# Mutations in a nanobody designed against the toxin RelE

Target, the addiction module toxin RelE from the Bacteroidota/Chlorobiota group: MAKRVIWSHQAHINRKEILQYWNERNKSNQYSRKLNELIKNAVIQISIFPKIGIPTDFEDVRCKTLKDYRIFYKEESDTISILSIWDCRKNPDEIKKIL

Starting nanobody: QVQLQESGGGLVQAGGSLRLSCAASGSISDINYGGWYRQAPGKQRELLASIFNNGDTQYADSVKDRFTISRDNAKNTVYLQINSLKPEDTAVYYCNSYAVDDWTDIEEYWGQGTQVTVSS

Co-folded model of the target and the binder:
């Protein structure tokens, strides 16, 4: 049974900006729709299998890779918090600013 | 709102096979996930197999050699083929689905269950 999922404000912004980036780059929403479905599927996987992601240096924070992105999340007793969706092509030092 | 209905259960001899069906109806949007679970009396509900709308599948180790999950998107139906059945497979089999709406929570839907009884 899937745990309840909470999206942080940061994660909402990340997802929206990622999808908008592809719409503008491609002048089409075809890829962003596919990517959004993959994001939804990844969140479902995390909610059923919270240990599927790799542990990080941040306490109780795991990440799951999806294409060029990493979904950072934290497992609590009855919830999963989606903390951010990070573009792997960005400077890794910046992840500390949003976690 | 989505409604799920299982079918295809019944009584079968050990070594036999059944094909379970989970048909979705109602206000159907794109459903992200179809899963099959089972529950024997006095036991916790156990995940057996899952399939995502992109075709990815997962199986519990206990059944991965005998059970196959599939989906027919045109019929909004998820199937579980259960082969080489053993008496310990006797349980109520439930299907479920998950859909993610616009970024709030995972919507969860369950069927009523179908009984599978395996005689020795």
């Amino acid at each position: 049974m899937a745990k309840r999922v909470i999206w942080s404000h940061q994660a909402h912004i990340n997802r929206k900006e990622i999808l908008q980036y592809w719409n503008e780059r491609n002048k089409s929403n075809q890829y962003s729709r596919k990517l959004n479905e993959l994001i939804k599927n990844a969140v479902i996987q995390i909610s059923i299998f919270p240990k599927i992601g790799i542990p990080t240096d941040f306490e109780d924070v795991r990440c799951k890779t999806l294409k060029d992105y990493r979904i950072f999340y934290k497992e609590e007793s009855d919830t999963i918090s989606i903390l951010s969706i990070w573009d792997c092509r960005k400077n890794p030092d910046e992840i500390k600013k949003i976690l | 709102q989505v409604q799920l209905q299982e079918s295809g259960g019944g009584l079968v001899q050990a070594g036999g096979s059944l094909r379970l069906s989970c048909a979705a109806s109602g206000s159907i949007s794109d459903i992200n996930y179809g899963g099959w679970y089972r529950q024997a009396p006095g036991k916790q509900r156990e995940l057996l197999a899952s399939i995502f709308n992109n075709g990815d599948t997962q199986y519990a180790d206990s059944v991965k050699d005998r059970f196959t999950i599939s989906r027919d998107n045109a019929k909004n139906t998820v199937y579980l083929q259960i082969n080489s059945l053993k008496p310990e497979d006797t349980a109520v089999y439930y299907c479920n689905s998950y859909a993610v709406d616009d970024w709030t929570d995972i919507e969860e839907y369950w069927g009523q269950g179908t009984q599978v009884t395996v005689s020795s």

The site centers on a target helix running through N36 to I48, with additional contacts near the target's N-terminus. Binder Y33, F52, Y98, V100 and I106 surround target I44, while binder N32 and N53 hydrogen-bond to target E37 and N41. Residues are numbered sequentially along each chain, not by an antibody scheme.

All structures and effects are computed rather than measured, with each effect drawn from a comparison of predicted interfaces. Each mutant is built on and compared with the template, the best design so far. Mutations always refer to the binder.

## Y98N

Y98N is predicted to impair binding severely. In CDR3, Y98 lies against target A2, I44 and I48 and hydrogen-bonds to the A2 backbone. The mutant has no reliable modelled pose, but a short, polar asparagine probably cannot cover this nonpolar patch.

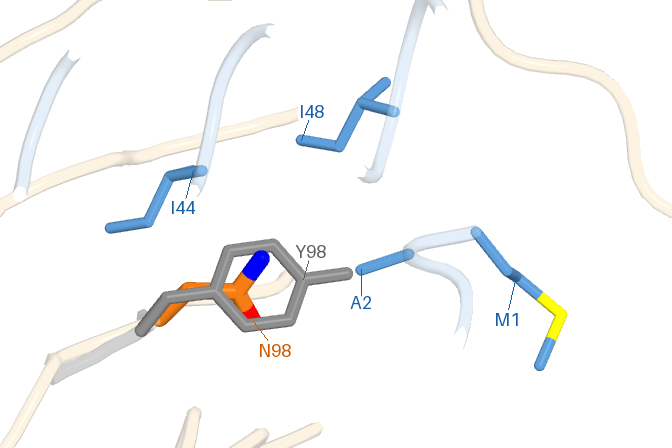
Y98N beside target M1, A2, I44 and I48, with the old side chain in gray, the new one in orange and target residues in blue. Throughout, dashed lines are the polar contacts of just the one model drawn; the description keeps to bonds found in a majority of the models.

## F52S

A large loss of binding is predicted for F52S. The CDR2 phenylalanine rests on target N41, I44 and Q45, and serine offers little surface to replace it. The mutant cannot be placed on the target with confidence.

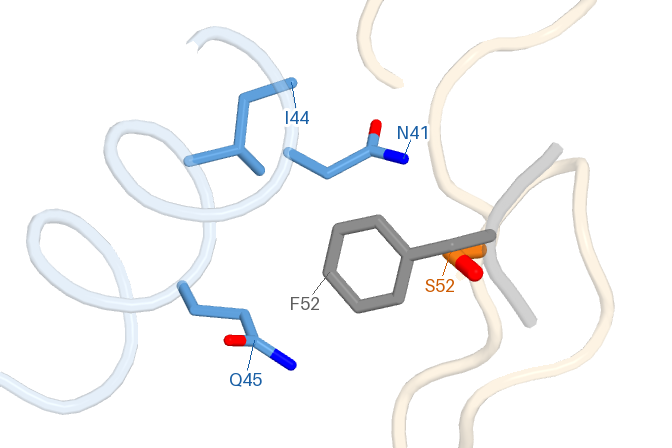
F52S with target N41, I44 and Q45.

## Y33V/F52R

Y33V/F52R is predicted to impair binding greatly, and its pose is uncertain. It removes both the ring at 52 and that of Y33 in CDR1, which covers target I44 and I48. Either loss could be responsible.

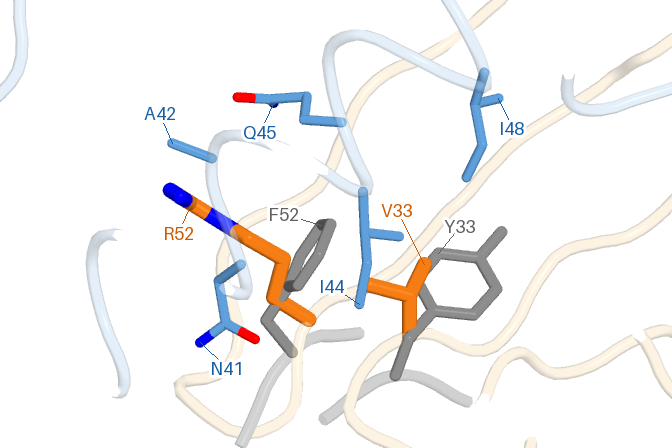
Y33V/F52R with target N41, A42, I44, Q45 and I48.

## W103G

W103G is predicted to improve binding and becomes the template. The CDR3 tryptophan contacts target W7, H12, R15, N36 and I39, whereas glycine only grazes H12. Neighboring binder T104 now settles against target W7 and H12. Glycine may let the loop take a better path, suggesting that a large, well-contacted side chain is not necessarily an asset.

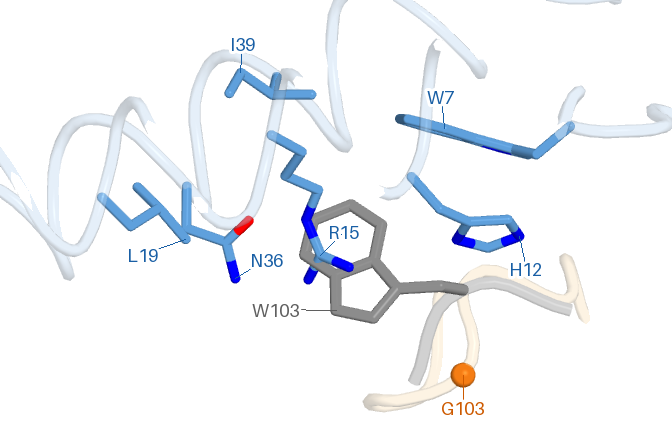
W103G with target W7, H12, R15, L19, N36 and I39.

## Y98L/T104M

Y98L/T104M is predicted to improve binding greatly, and both mutations are carried forward. L98 keeps the packing on target A2, I44 and I48 but loses tyrosine's hydrogen bond. M104 retains target W7 and H12 and also reaches R15 and K40, whose long aliphatic stems plausibly suit a flexible, nonpolar methionine.

Elsewhere, binder Y37 and E108 gain hydrogen bonds to the backbone of target M1 and A2, respectively, while binder N32 loses its bond to target N41. The benefit cannot be divided between the two mutations.

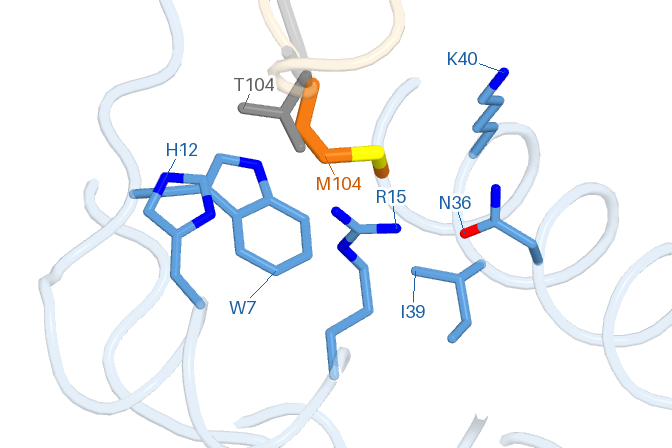
T104M with target W7, H12, R15, N36, I39 and K40.

## F52L/M104G

The pair F52L/M104G is predicted to impair binding. L52 still meets target N41 and Q45 but misses I44. G104 makes a backbone hydrogen bond to target W7 but gives up all of methionine's packing. Reduced coverage at either position could explain the decline.

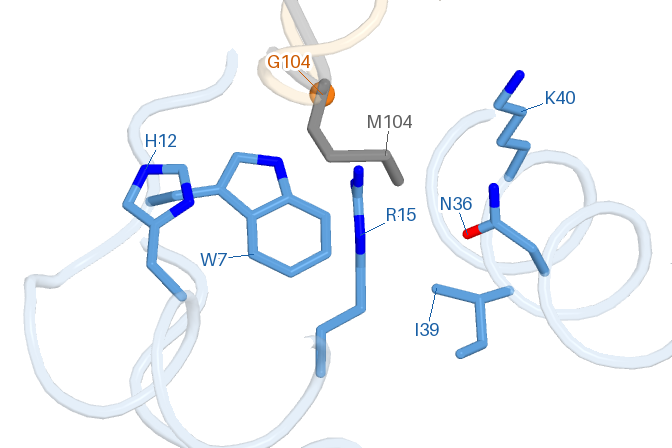
M104G with target W7, H12, R15, N36, I39 and K40.

## N53D/L98F

Predicted binding falls sharply with N53D/L98F. In CDR2, D53 keeps the hydrogen bond to target N41 but replaces the one to E37 with a close, probably repulsive pairing of negative charges. F98 contacts the same residues as leucine, yet binder Y37 and E108 lose their hydrogen bonds to the target's N-terminus. Both mutations may contribute.

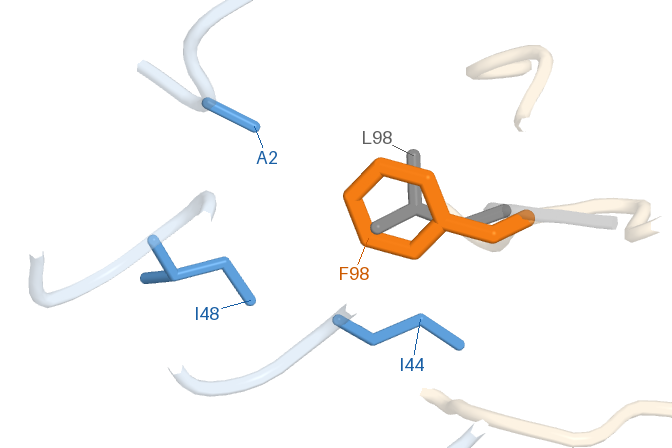
L98F with target A2, I44 and I48.

## F52K

On its own, F52K is predicted to impair binding strongly. Lysine retains target N41 but loses I44 and Q45. A narrow, charged chain appears to be a poor substitute for a flat ring on this helix.

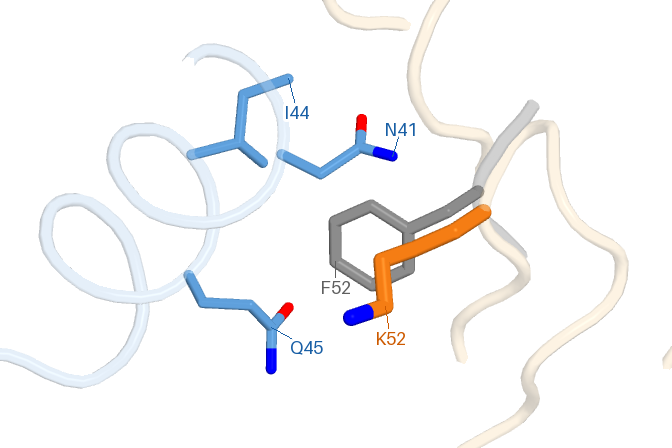
F52K with target N41, I44 and Q45.

## Y33A

Y33A is predicted to impair binding. Alanine loses target I48 and only brushes I44, and binder N53 loses its hydrogen bond to target E37. New contacts from binder F52 to target I48 and binder M104 to target I39 apparently do not make up for the missing tyrosine.

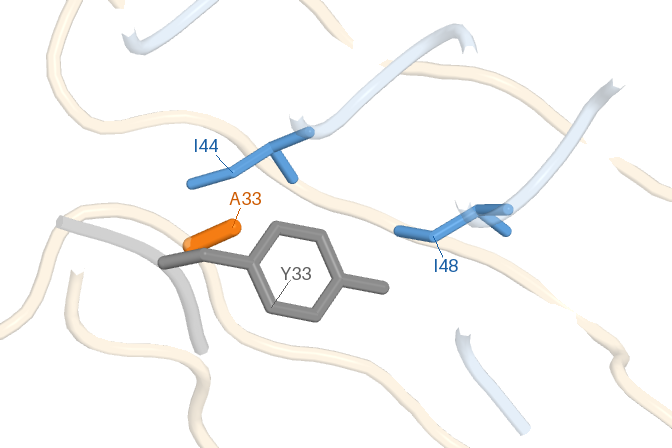
Y33A with target I44 and I48.

## F52R/I106L

For F52R/I106L, the prediction is a severe impairment of binding, with no dependable pose. Arginine replaces the ring at 52, and leucine reshapes a CDR3 residue that sits on target V5 and I44. The lysine result makes R52 a likely cause, but I106L is not tested alone.

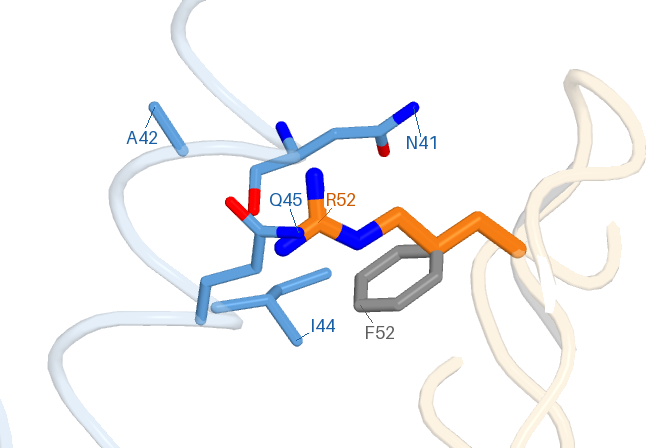
F52R, laid onto the template's pose, with target N41, A42, I44 and Q45.

## L98R/E108T

L98R/E108T leaves predicted binding essentially unchanged, so the template stays. R98 loses target A2 but still lies against I44 and I48, presumably through its aliphatic stem. T108 makes no lasting contact, and the hydrogen bonds from binder 37 and 108 disappear, suggesting that they are dispensable here.

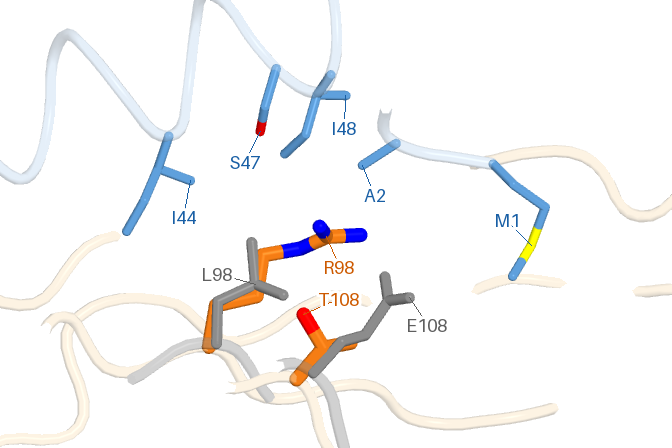
L98R/E108T with target M1, A2, I44, S47 and I48.

## L98A/D101V

L98A/D101V is predicted to impair binding. A98 keeps only a marginal contact with target I44, and binder Y37 no longer packs against target M1. V101 gives up aspartate's faint contact with target K40. The shortening at 98 seems the likelier cause, although it is not isolated.

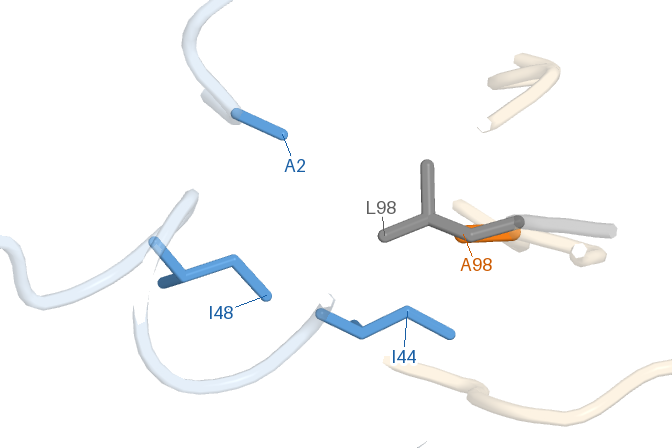
L98A with target A2, I44 and I48.

## F52H/E108I

Little change in binding is predicted for F52H/E108I, which is not adopted. H52 packs against and hydrogen-bonds to target N41 but loses I44 and Q45. I108 trades a hydrogen bond for packing along target A2, K3 and R4. Histidine's ring may partly stand in for phenylalanine, or gains around 108 may mask a loss at 52.

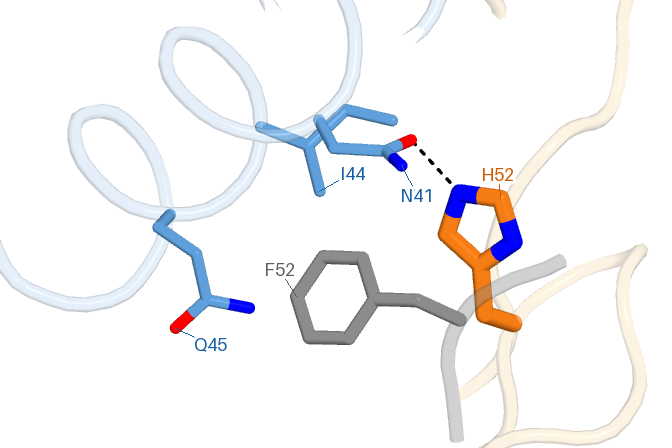
F52H with target N41, I44 and Q45.

## F52S

On the current template, F52S is again predicted to impair binding severely. Serine holds no steady contact with the target, and the CDR3 mutations acquired since the earlier test do not offset the lost ring.

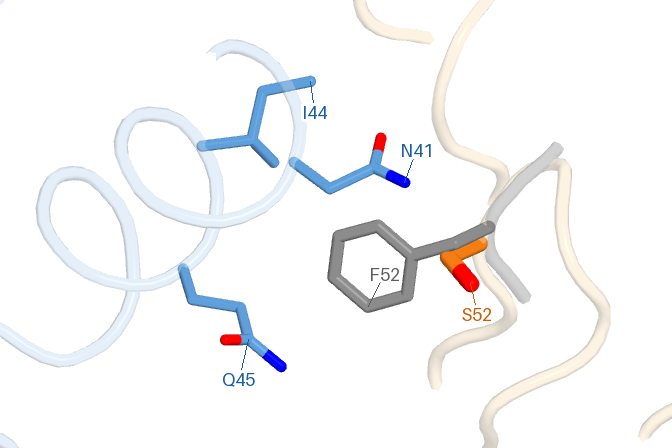
F52S with target N41, I44 and Q45.

## A99V/E107N

A99V/E107N is predicted to improve binding and becomes the template. Neither CDR3 position contacts the target consistently, before or after. Binder I106 gains target V43, while binder L98 loses target I48. The V43 contact also appears in impaired mutants, so contacts do not explain the gain; an effect on loop shape or charge is possible.

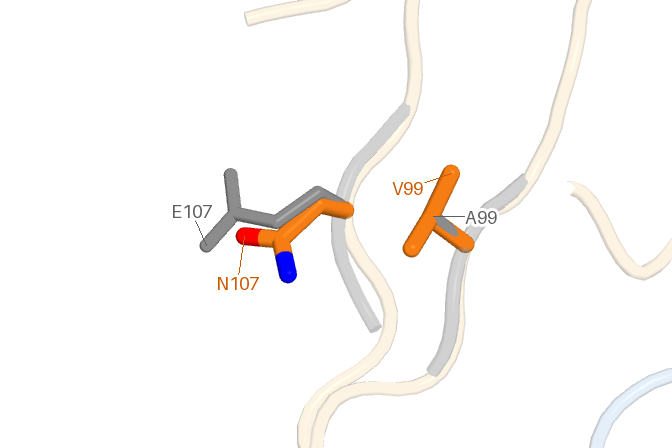
A99V/E107N, with no target residue close enough to be drawn.

## D105F/E108P

D105F/E108P is predicted to be about neutral for binding and is set aside. F105, like the aspartate, merely grazes target V5, so its bulk adds no packing. P108 loses the hydrogen bond to target A2, and binder Y37 loses its bond to target M1, again at no evident cost.

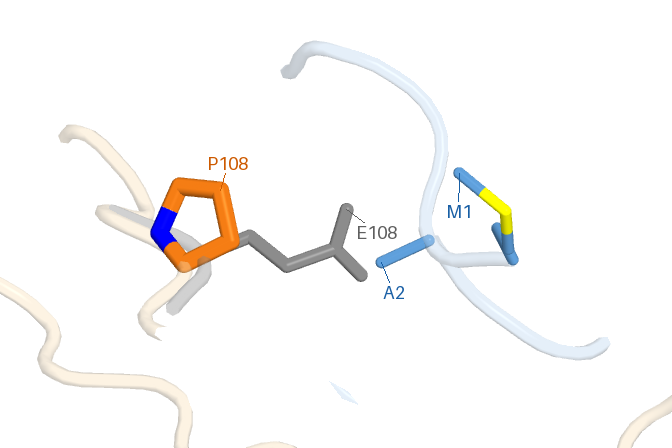
E108P with target M1 and A2.

## Q58Y/E108Q

With Q58Y/E108Q, predicted binding holds roughly steady and the template is retained. In CDR2, Y58 turns a marginal contact with target F49 into packing. Q108 preserves the hydrogen bond to target A2 without a charge, while binder Y37 loses its bond to target M1. The added aromatic contact brings no net benefit in this pair.

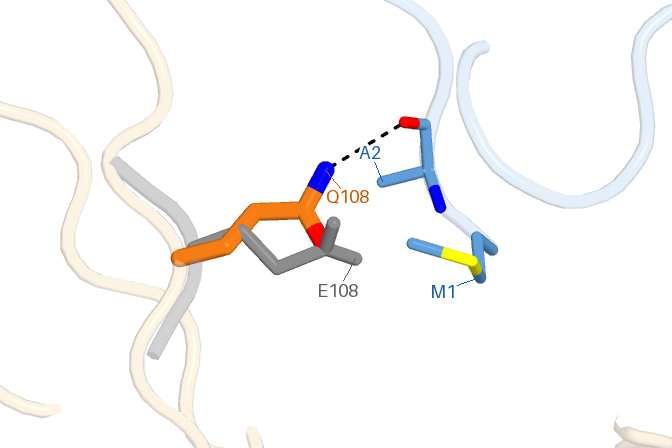
E108Q with target M1 and A2.

## N54R/L98F

N54R/L98F is predicted to impair binding greatly. In CDR2, R54 exchanges a faint contact with target N41 for packing on L38. F98 adds target I48 to A2 and I44, but binder Y37 and E108 lose their hold on the target's N-terminus, as in N53D/L98F. A rigid ring may fit this template poorly. However, L98F is never isolated, and other mutants tolerate losing the same hydrogen bonds.

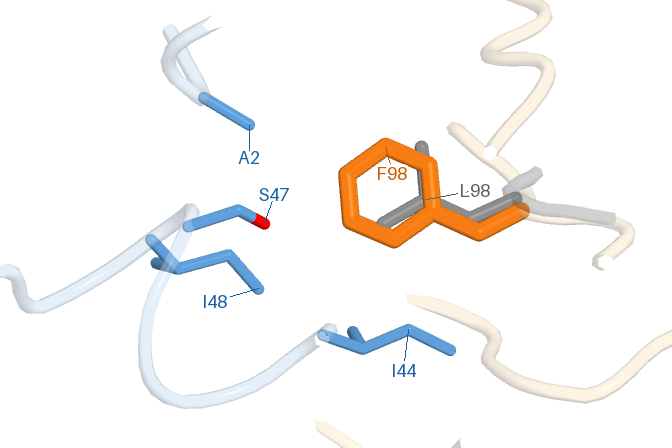
L98F with target A2, I44, S47 and I48.

## The resulting design

The best design carries Y98L/A99V/W103G/T104M/E107N, all in CDR3. It is predicted to bind much better than the starting nanobody, and its modelled interface is confident.

Final nanobody: QVQLQESGGGLVQAGGSLRLSCAASGSISDINYGGWYRQAPGKQRELLASIFNNGDTQYADSVKDRFTISRDNAKNTVYLQINSLKPEDTAVYYCNSLVVDDGMDINEYWGQGTQVTVSS

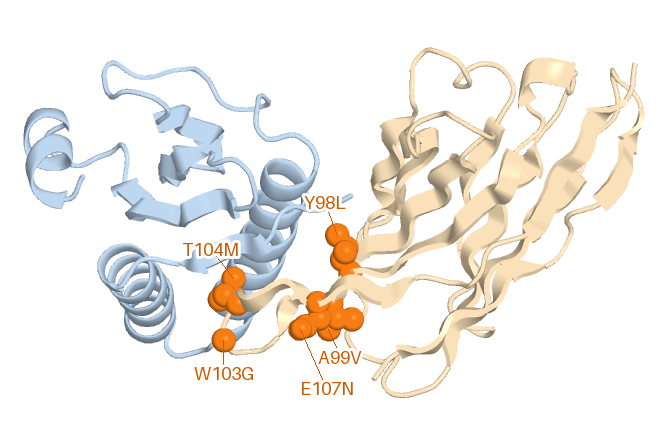
The final complex, with the target in pale blue, the binder in pale orange and side chains that differ from the start as orange spheres.

## What the target wants from a binder

The predictions favor nonpolar coverage of target I44 and its neighbors by binder Y33, F52, L98, V100 and I106. Single mutations support keeping the aromatic residues at 33 and 52. At 52, serine and lysine fare badly, as do pairs containing arginine or leucine; only histidine is tolerated, and only tested alongside E108I. Position 98 favors a side chain long enough to pack on target I44, with leucine in the best design and arginine tolerated in one pair. Mutants with asparagine, alanine or phenylalanine there all fare worse.

Near target W7, R15 and K40, the favored arrangement is glycine in place of tryptophan at binder 103, followed by methionine at 104. Neutral hydrogen-bonding residues at binder 32 and 53 suit target E37 and N41, and a negative charge beside E37 is probably best avoided. Binder 58, 105 and 108 appear permissive, while the joint benefit of V99 and N107 suggests that loop residues away from the target also matter.